# Side-chain replacements in a nanobody against an Acinetobacter immunity protein

A histidine stood out on the helical surface of the target site, beside a patch of hydrophobic side chains bordered by charged ones. The target was a CDI immunity protein domain-containing protein from Acinetobacter, and the binder was a 120-residue nanobody. All structures and effects on binding reported here came from computational prediction, and none from experiment.

Target sequence: MWLENVQNYYFVNGYHDLYHILKETISTNKMNYLNILFHISNGYGITSSEGCGFGLEQDYDHPEEFINIQFFMGDMQSSTMELCNFFETLVKTSECYLDTYPTDKKKIHEYIDKIRQKYT

Starting nanobody: EVQLVESGGGLVQPGRSLTLSCAASGFNIKYYHMGWYRQAPGKQRELVAAIDFFGTDYIDSVRGRFTISRDNAKNSIYLQMNSLRPEDTALYYCARLNQYSFEDVEVDYWGQGTQVTVSS

Folding the sequences together gives this model.
């Protein structure tokens, strides 16, 4: 699976929760990577099949209260992640994705540009 | 305040090399697409080279001769220009791009320009 090629980047930086949420969501065919970026680009987080995930501003009753990524595992909050680090991680992950699926370059750029405008 | 300051232009003989620099301030270049444009006398300003999150792109007339690069630590981009020709004579501008697409590039901010003149 292509995502394993970027696993070391995630683990060295302590982004284990994000890696596992993405891996579970993709490997179970709940969402593919383009669908994930599309949702994120519109301000929505994702939830894996096992009920682990994160929210973004549109998942909040009051979007202005959203300040960073808070990962949940079922009903328990786990790690957090700053928005700039979240964006940089998505860029790194997208580089890895494009090594396998280069024909998706235009869509990846479109979604990453929207995410940049929101979170940097 | 966003500023882009170009340097490194000059008068050179055909076949020689120049390196242009663009120092950015007021923003972090690692979060933006950046480019070099040029404007010859009586011509429209044209994109020469662009650098985005995932790679570089060039117009055909400079491909293989010019190289755009980025140094995030210095908040700067560069244009290495080799094998210069008289037709490369132009005012060269650094630019911050708002939107990635070589066919649909939108420029947020321009530098003041640095003159490159190639003549015997």
């Amino acid at each position: 699976m292509w995502l394993e090629n970027v696993q070391n980047y995630y683990f060295v930086n302590g982004y284990h929760d994000l890696y596992h949420i993405l891996k579970e969501t993709i490997s179970t065919n709940k969402m593919n990577y383009l669908n994930i970026l599309f949702h994120i680009s519109n301000g929505y987080g994702i939830t894996s099949s096992e009920g682990c995930g994160f929210g973004l501003e549109q998942d909040y009753d009051h979007p202005e209260e959203f300040i960073n990524i808070q990962f949940f595992m079922g009903d328990m909050q786990s790690s957090t992640m700053e928005l700039c680090n979240f964006f940089e991680t998505l860029v790194k992950t997208s580089e890895c994705y494009l090594d396998t699926y280069p024909t998706d370059k235009k869509k990846i750029h479109e979604y990453i540009d929207k995410i940049r405008q929101k979170y940097t | 305040e966003v500023q882009l300051v170009e340097s490194g232009g000059g008068l050179v003989q055909p076949g020689r090399s120049l390196t242009l620099s663009c120092a950015a301030s007021g923003f972090n270049i690692k979060y933006y697409h950046m480019g070099w444009y040029r404007q010859a006398p009586g011509k429209q300003r044209e994109l020469v080279a662009a650098i985005d999150f995932f790679g570089t792109d060039y117009i055909d007339s400079v491909r293989g001769r010019f190289t755009i690069s980025r140094d995030n630590a210095k908040n700067s981009i560069y244009l290495q220009m080799n094998s210069l020709r008289p037709e490369d004579t132009a005012l060269y501008y650094c630019a911050r791009l708002n939107q990635y697409s070589f066919e649909d590039v939108e420029v947020d901010y321009w530098g003041q320009g640095t003159q490159v003149t190639v003549s015997s």

Residues were numbered sequentially along each chain, without an antibody numbering scheme. At the start, the binder's Tyr100, in CDR3, rested against that histidine, target His109. In CDR2, Phe53 and Phe54 covered the hydrophobic patch around target Val91 and Ile112, while CDR1 reached target Glu88, Asp113 and Arg116. Each round made replacements in the best binder so far, called the reference, and was compared with it.

## CDR3 beside target Lys106

Round 1 introduced Q99K+S101N, and predicted affinity rose. Binder Ser101 had made no lasting contact, whereas the larger Asn101 lay against target Lys106. Position 99 only grazed target Asp113 as either glutamine or lysine.

Nearby, binder Asn98 gained a hydrogen bond to target Arg116 and binder Tyr100 a backbone hydrogen bond to target His109, although binder His33 stopped packing against target Asp113. The loop may thus have settled more closely onto the helix. Both replacements were carried forward.

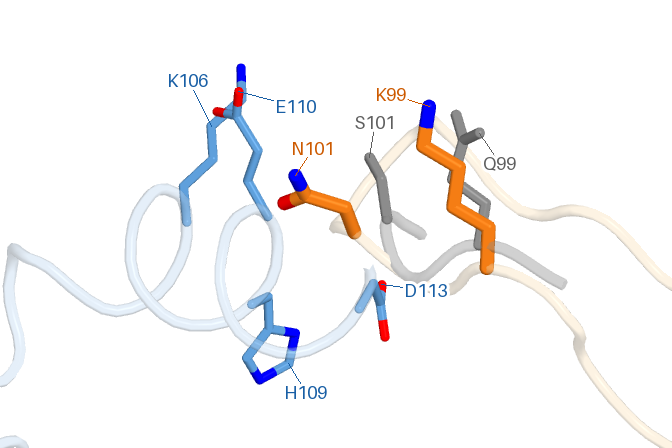
Q99K+S101N near target Lys106, His109, Glu110 and Asp113, with old side chains gray, new ones orange and target residues blue. In every panel, a dashed line is a polar contact in that particular model; some don't hold up in repeat predictions, and the text doesn't count them.

## CDR2 and its neighbours around the hydrophobic patch

In round 2, D52Q+F54Q scored far below the reference. Binder Asp52 had hydrogen-bonded to target His109, and binder Phe54 had nestled among target Val91, Ser94, Glu95, Leu98, Ile108 and His109. The variant could not be placed reliably, but a polar amide was probably a poor substitute for a ring on this largely nonpolar surface.

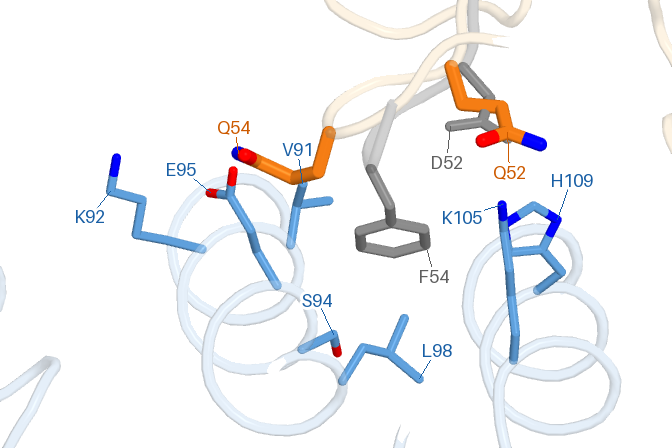
D52Q+F54Q overlaid on the reference pose, with target Val91, Leu98, Lys105 and His109.

D57S+F102R, in round 3, was predicted to weaken binding greatly. Binder Asp57 had only brushed target Lys105, and binder Phe102 had no stable partner, so lost contacts did not explain why the binding position became uncertain. One possibility was repulsion, since both replacements made the binder more positive near target Lys105 and Lys106.

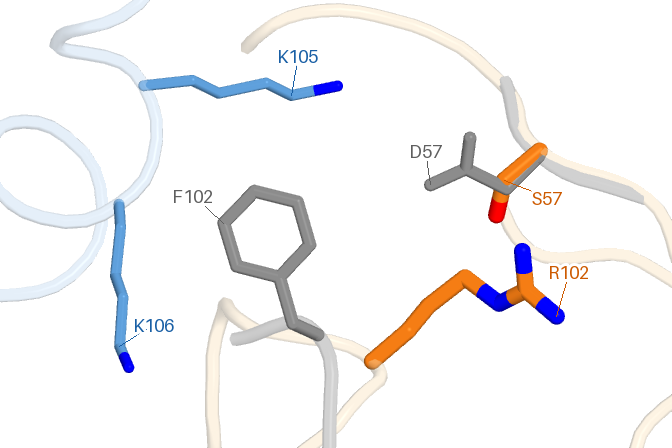
D57S+F102R overlaid on the reference pose beside target Lys105 and Lys106.

With K30G+F54V in round 4, predicted affinity fell steeply, and no dependable complex emerged. Glycine could not make the salt bridge that binder Lys30 had formed with target Glu88. Valine kept position 54 hydrophobic but was probably too short to span the surface that the ring had covered.

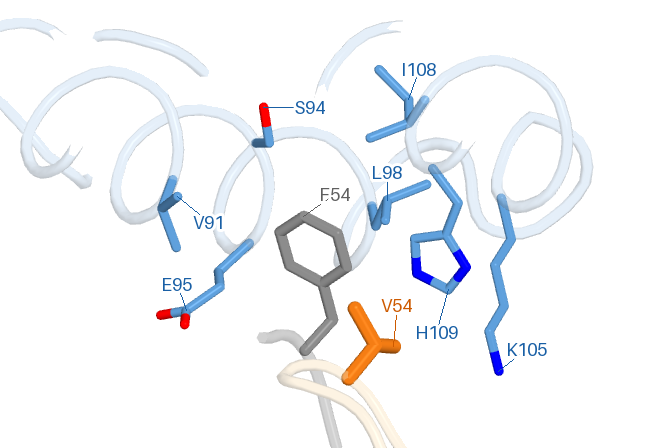
F54V among target Val91, Leu98, Ile108 and His109.

Round 5 tested Y31M+F54M, for which predicted affinity was much lower. Binder Tyr31 had leaned on target Phe87, Glu88 and Thr120, with a hydrogen bond to Glu88 and a backbone hydrogen bond to Arg116. The new contacts could not be established. Methionine offered nonpolar bulk at both positions, but neither a rigid, flat face nor a hydroxyl.

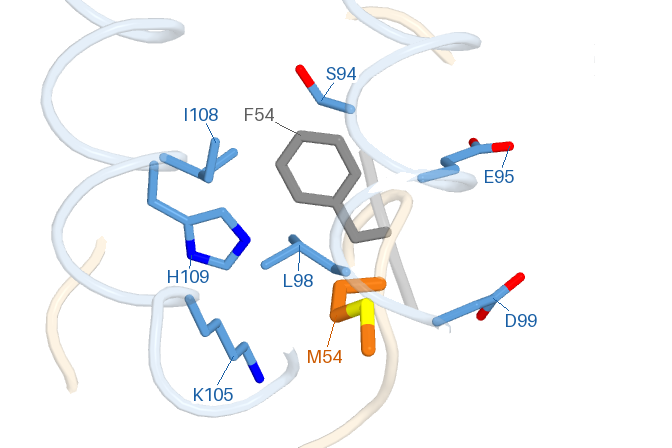
F54M beside target Ser94, Glu95, Leu98 and Ile108.

## CDR3 at target Arg116

In round 6, N98Q+F102D scored below the reference. Binder Gln98 kept the backbone hydrogen bond to target Arg116 but lost the additional one made by Asn98, perhaps because the extra methylene displaced the amide. Position 102 remained without a regular partner, and binder Asn101 no longer rested on target Lys106.

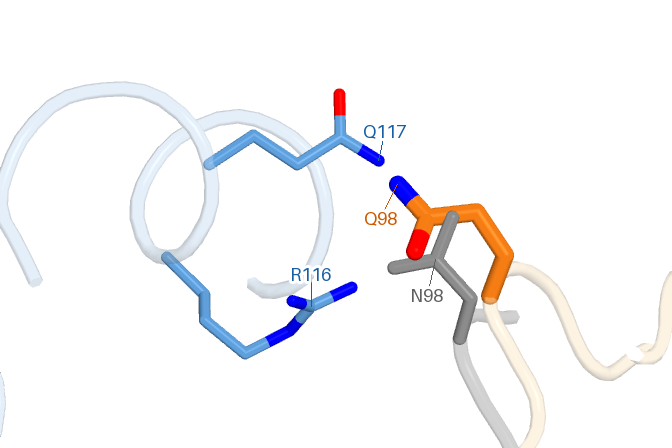
N98Q next to target Arg116 and Gln117.

## The aromatic contacts and the Lys105 edge

Predicted affinity dropped sharply with F54N+N101D in round 7, and the binding position was left unresolved. A small polar side chain stood where binder Phe54 had filled the hydrophobic patch. Binder Asp101 might in principle have attracted target Lys106, which Asn101 had touched, but no such benefit was evident.

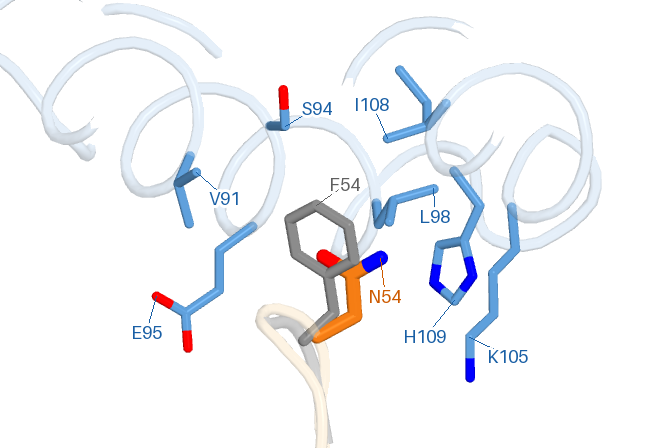
F54N superimposed on the reference pose, with target Val91, Leu98, Ile108 and His109.

Round 8 combined Y31R+F54N and scored far below the reference, without a trustworthy placement. The binder lost both the ring against target Phe87 and the ring against target Val91 and Leu98. Any attraction between its new Arg31 and target Glu88 apparently could not compensate.

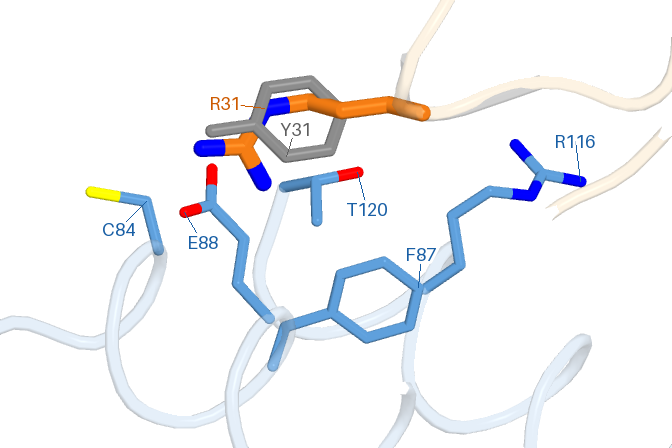
Y31R superimposed on the reference pose, with target Phe87, Glu88, Arg116 and Thr120.

For F54L+F102Y in round 9, predicted affinity was far lower, and the modelled arrangement was unreliable. Both replacements were chemically mild. Because binder Phe102 had made no persistent contact, position 54 was the likelier cause, suggesting that hydrophobicity alone was insufficient there and that ring shape mattered.

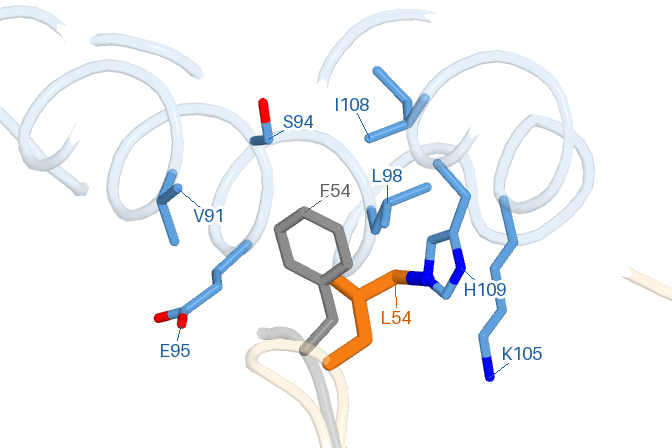
F54L among target Val91, Ser94, Leu98 and Ile108.

D52F+D57G, in round 10, was predicted to weaken binding severely, with no clear binding position. Phenylalanine could not reproduce the hydrogen bond from binder Asp52 to target His109, and glycine removed the side chain that had skimmed target Lys105. Losing both acidic groups probably suited this basic edge poorly.

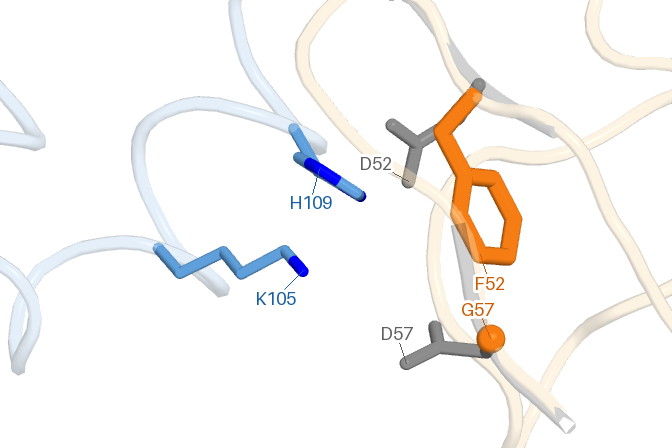
D52F+D57G laid over the reference pose near target Lys105 and His109.

Round 11 tested D52E+F53Y, and predicted affinity rose sharply. Binder Glu52, a methylene longer than aspartate, kept the hydrogen bond to target His109, packed against that residue and reached target Lys105 to form a salt bridge. Binder Tyr53 retained the phenylalanine's contacts with target Phe87 and Ile112, traded Val91 for Asp113, and hydrogen-bonded to Asp113 and Arg116.

Elsewhere, binder Asn101 gained a hydrogen bond to the backbone of target Lys106 and contact with target His109. Each replacement appeared to preserve useful chemistry while reaching new polar partners, though their contributions could not be separated. Both entered the reference.

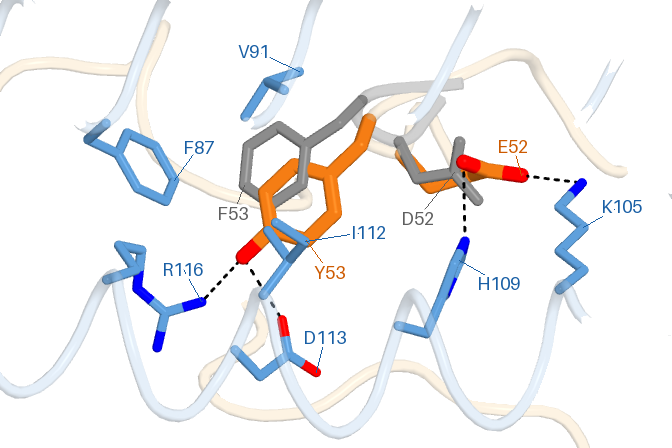
D52E+F53Y with target Phe87, Lys105, His109, Ile112, Asp113 and Arg116.

## The polar face from Lys106 to Arg116

In round 12, Y53F+N101S scored far below the new reference. With these starting residues restored, binder Phe53 lay against target Phe87, Ile112 and Arg116 but made none of the tyrosine's hydrogen bonds. Binder Ser101 lost hold of target Lys106 and His109, and a backbone hydrogen bond between binder Tyr100 and target Asp113 also disappeared. The result pointed to a role for the Tyr53 hydroxyl, the Asn101 amide or both.

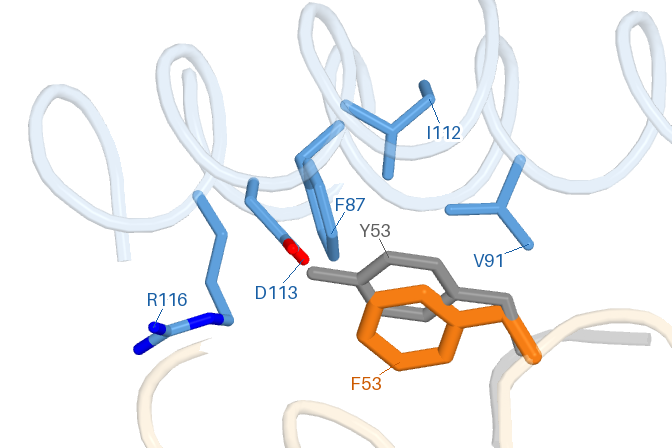
Y53F beside target Phe87, Ile112, Asp113 and Arg116.

Y32N+E103K gave a much lower predicted affinity in round 13, and the variant's contacts could not be assigned. Binder Tyr32 had lain against target Arg116, offering a broad face that asparagine lacked. Binder Glu103 had no fixed partner, although reversing its charge may have been unfavourable near the target's lysines.

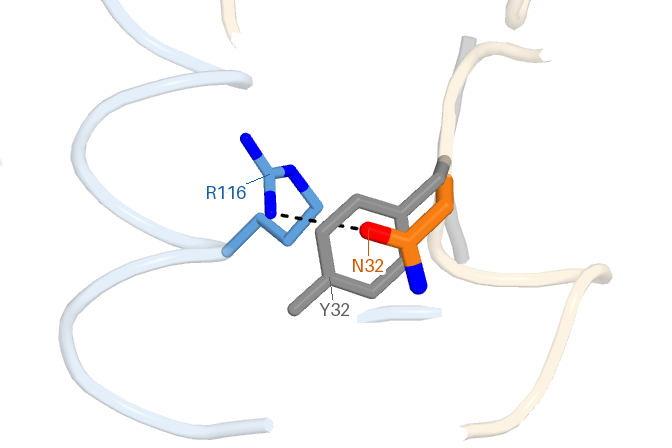
Y32N next to target Arg116.

Round 14 introduced Y31R+Y53N, and predicted affinity fell heavily, leaving no credible placement. Both binder tyrosines had touched target Phe87, with Tyr31 hydrogen-bonding to target Glu88 and Tyr53 to target Asp113 and Arg116. Arginine and asparagine offered polar groups but probably could not reproduce the aromatic packing.

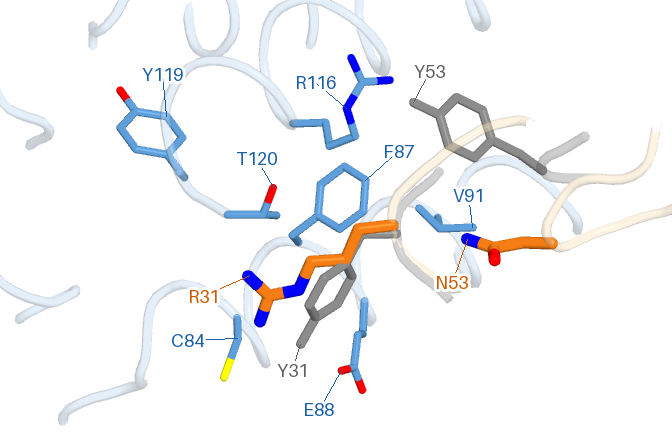
Y31R+Y53N overlaid on the reference pose, with target Phe87, Glu88, Arg116 and Thr120.

In round 15, Y32D+N101K was predicted to weaken binding greatly, and the geometry of the complex became uncertain. Binder Asp32 complemented target Arg116 in charge but lacked the ring that had rested there. Binder Lys101 replaced the amide bonded to the backbone of target Lys106 with a positive group that this lysine may have repelled.

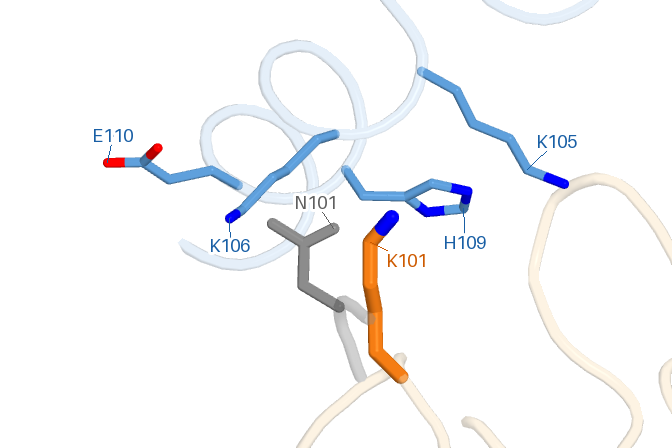
N101K near target Lys105, Lys106, His109 and Glu110.

Y32V+F54R scored far below the reference in round 16 and could not be positioned with confidence. The pair removed the binder's rings from both target Arg116 and the hydrophobic patch. Despite the nearby target Glu95, burying a charged arginine against target Val91, Leu98 and Ile108 was likely to be costly.

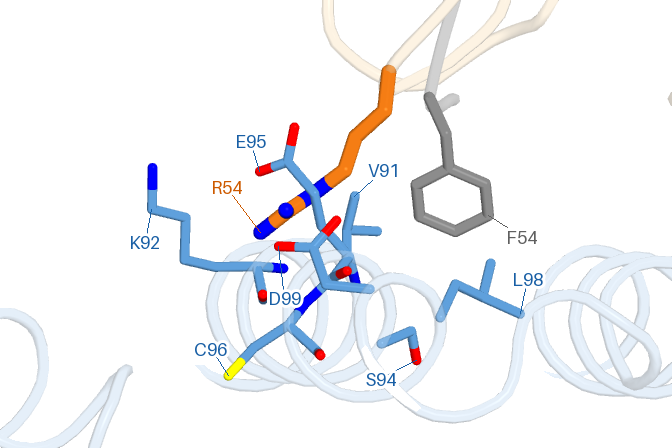
F54R laid over the reference pose, with target Val91, Ser94, Glu95 and Leu98.

## The rim at Glu88 and Gln117

With K30S+E103D in round 17, predicted affinity was higher. Binder Ser30 gave up the lysine's salt bridge to target Glu88 and formed nothing lasting in its place. Position 103 stayed acidic and unengaged, and the backbone hydrogen bond between binder Tyr100 and target Asp113 was lost. These contacts did not explain the gain, but the salt bridge was evidently dispensable in this setting. Both replacements were kept.

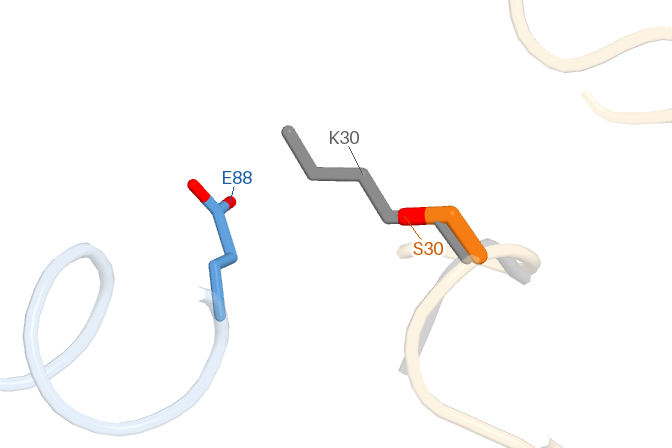
K30S beside target Glu88.

Round 18 tested Y53R+N98Y, and predicted affinity fell steeply, with no reliable complex. In the reference, binder Tyr53 had hydrogen-bonded to target Asp113 and Arg116, and binder Asn98 to target Arg116 and Gln117. Arginine at position 53 may have repelled Arg116, while tyrosine at position 98 may have been too large for the space that asparagine had occupied.

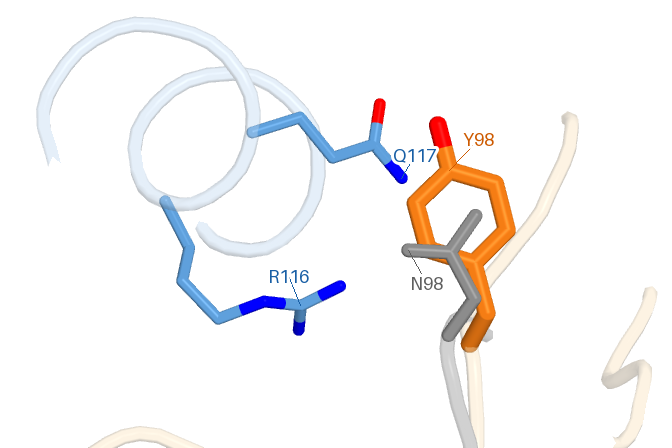
N98Y superimposed on the reference pose near target Arg116 and Gln117.

## The whole interface

The best design came from round 17 and carried K30S+D52E+F53Y+Q99K+S101N+E103D. Its predicted affinity was far higher than that of the starting nanobody, and its interface was modelled with confidence.

Final nanobody: EVQLVESGGGLVQPGRSLTLSCAASGFNISYYHMGWYRQAPGKQRELVAAIEYFGTDYIDSVRGRFTISRDNAKNSIYLQMNSLRPEDTALYYCARLNKYNFDDVEVDYWGQGTQVTVSS

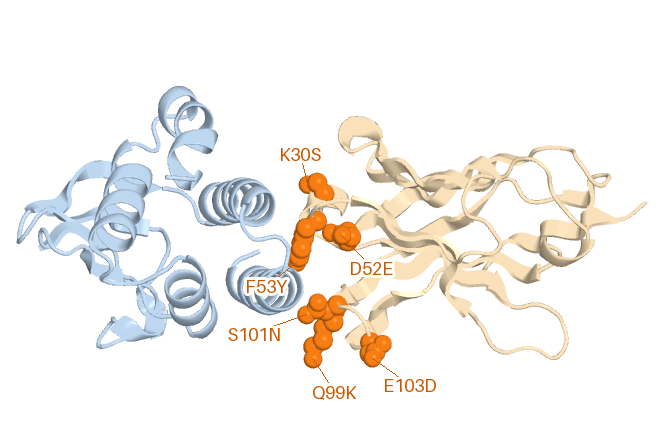
The final complex, with the target pale blue, the binder pale orange and side chains that differ from the start as orange spheres.

Because replacements always came in pairs, preferences at single positions remained inferences. The predictions favoured an aromatic core on the binder: Phe54 on the patch formed by target Val91, Leu98 and Ile108, Tyr31 against target Phe87 and Glu88, and Tyr32 against target Arg116. At position 53 they favoured tyrosine, which joined packing on target Ile112 with hydrogen bonds to Asp113 and Arg116.

Around that core, they favoured polar side chains of suitable reach. Binder Glu52 engaged target Lys105 and His109, binder Asn98 engaged target Arg116 and Gln117, and binder Asn101 engaged target Lys106 and His109. The binder's His33 and Tyr100 added hydrogen bonds but were never varied, its Phe102 ended up against target Lys106, and its position 30 needed no salt bridge.

The predictions disfavoured every variant that removed a core ring, even for another hydrophobic residue, and those that enlarged Asn98. They also disfavoured variants that removed the acid at binder position 52 or placed positive charge at positions 101 to 103, toward the target's lysines.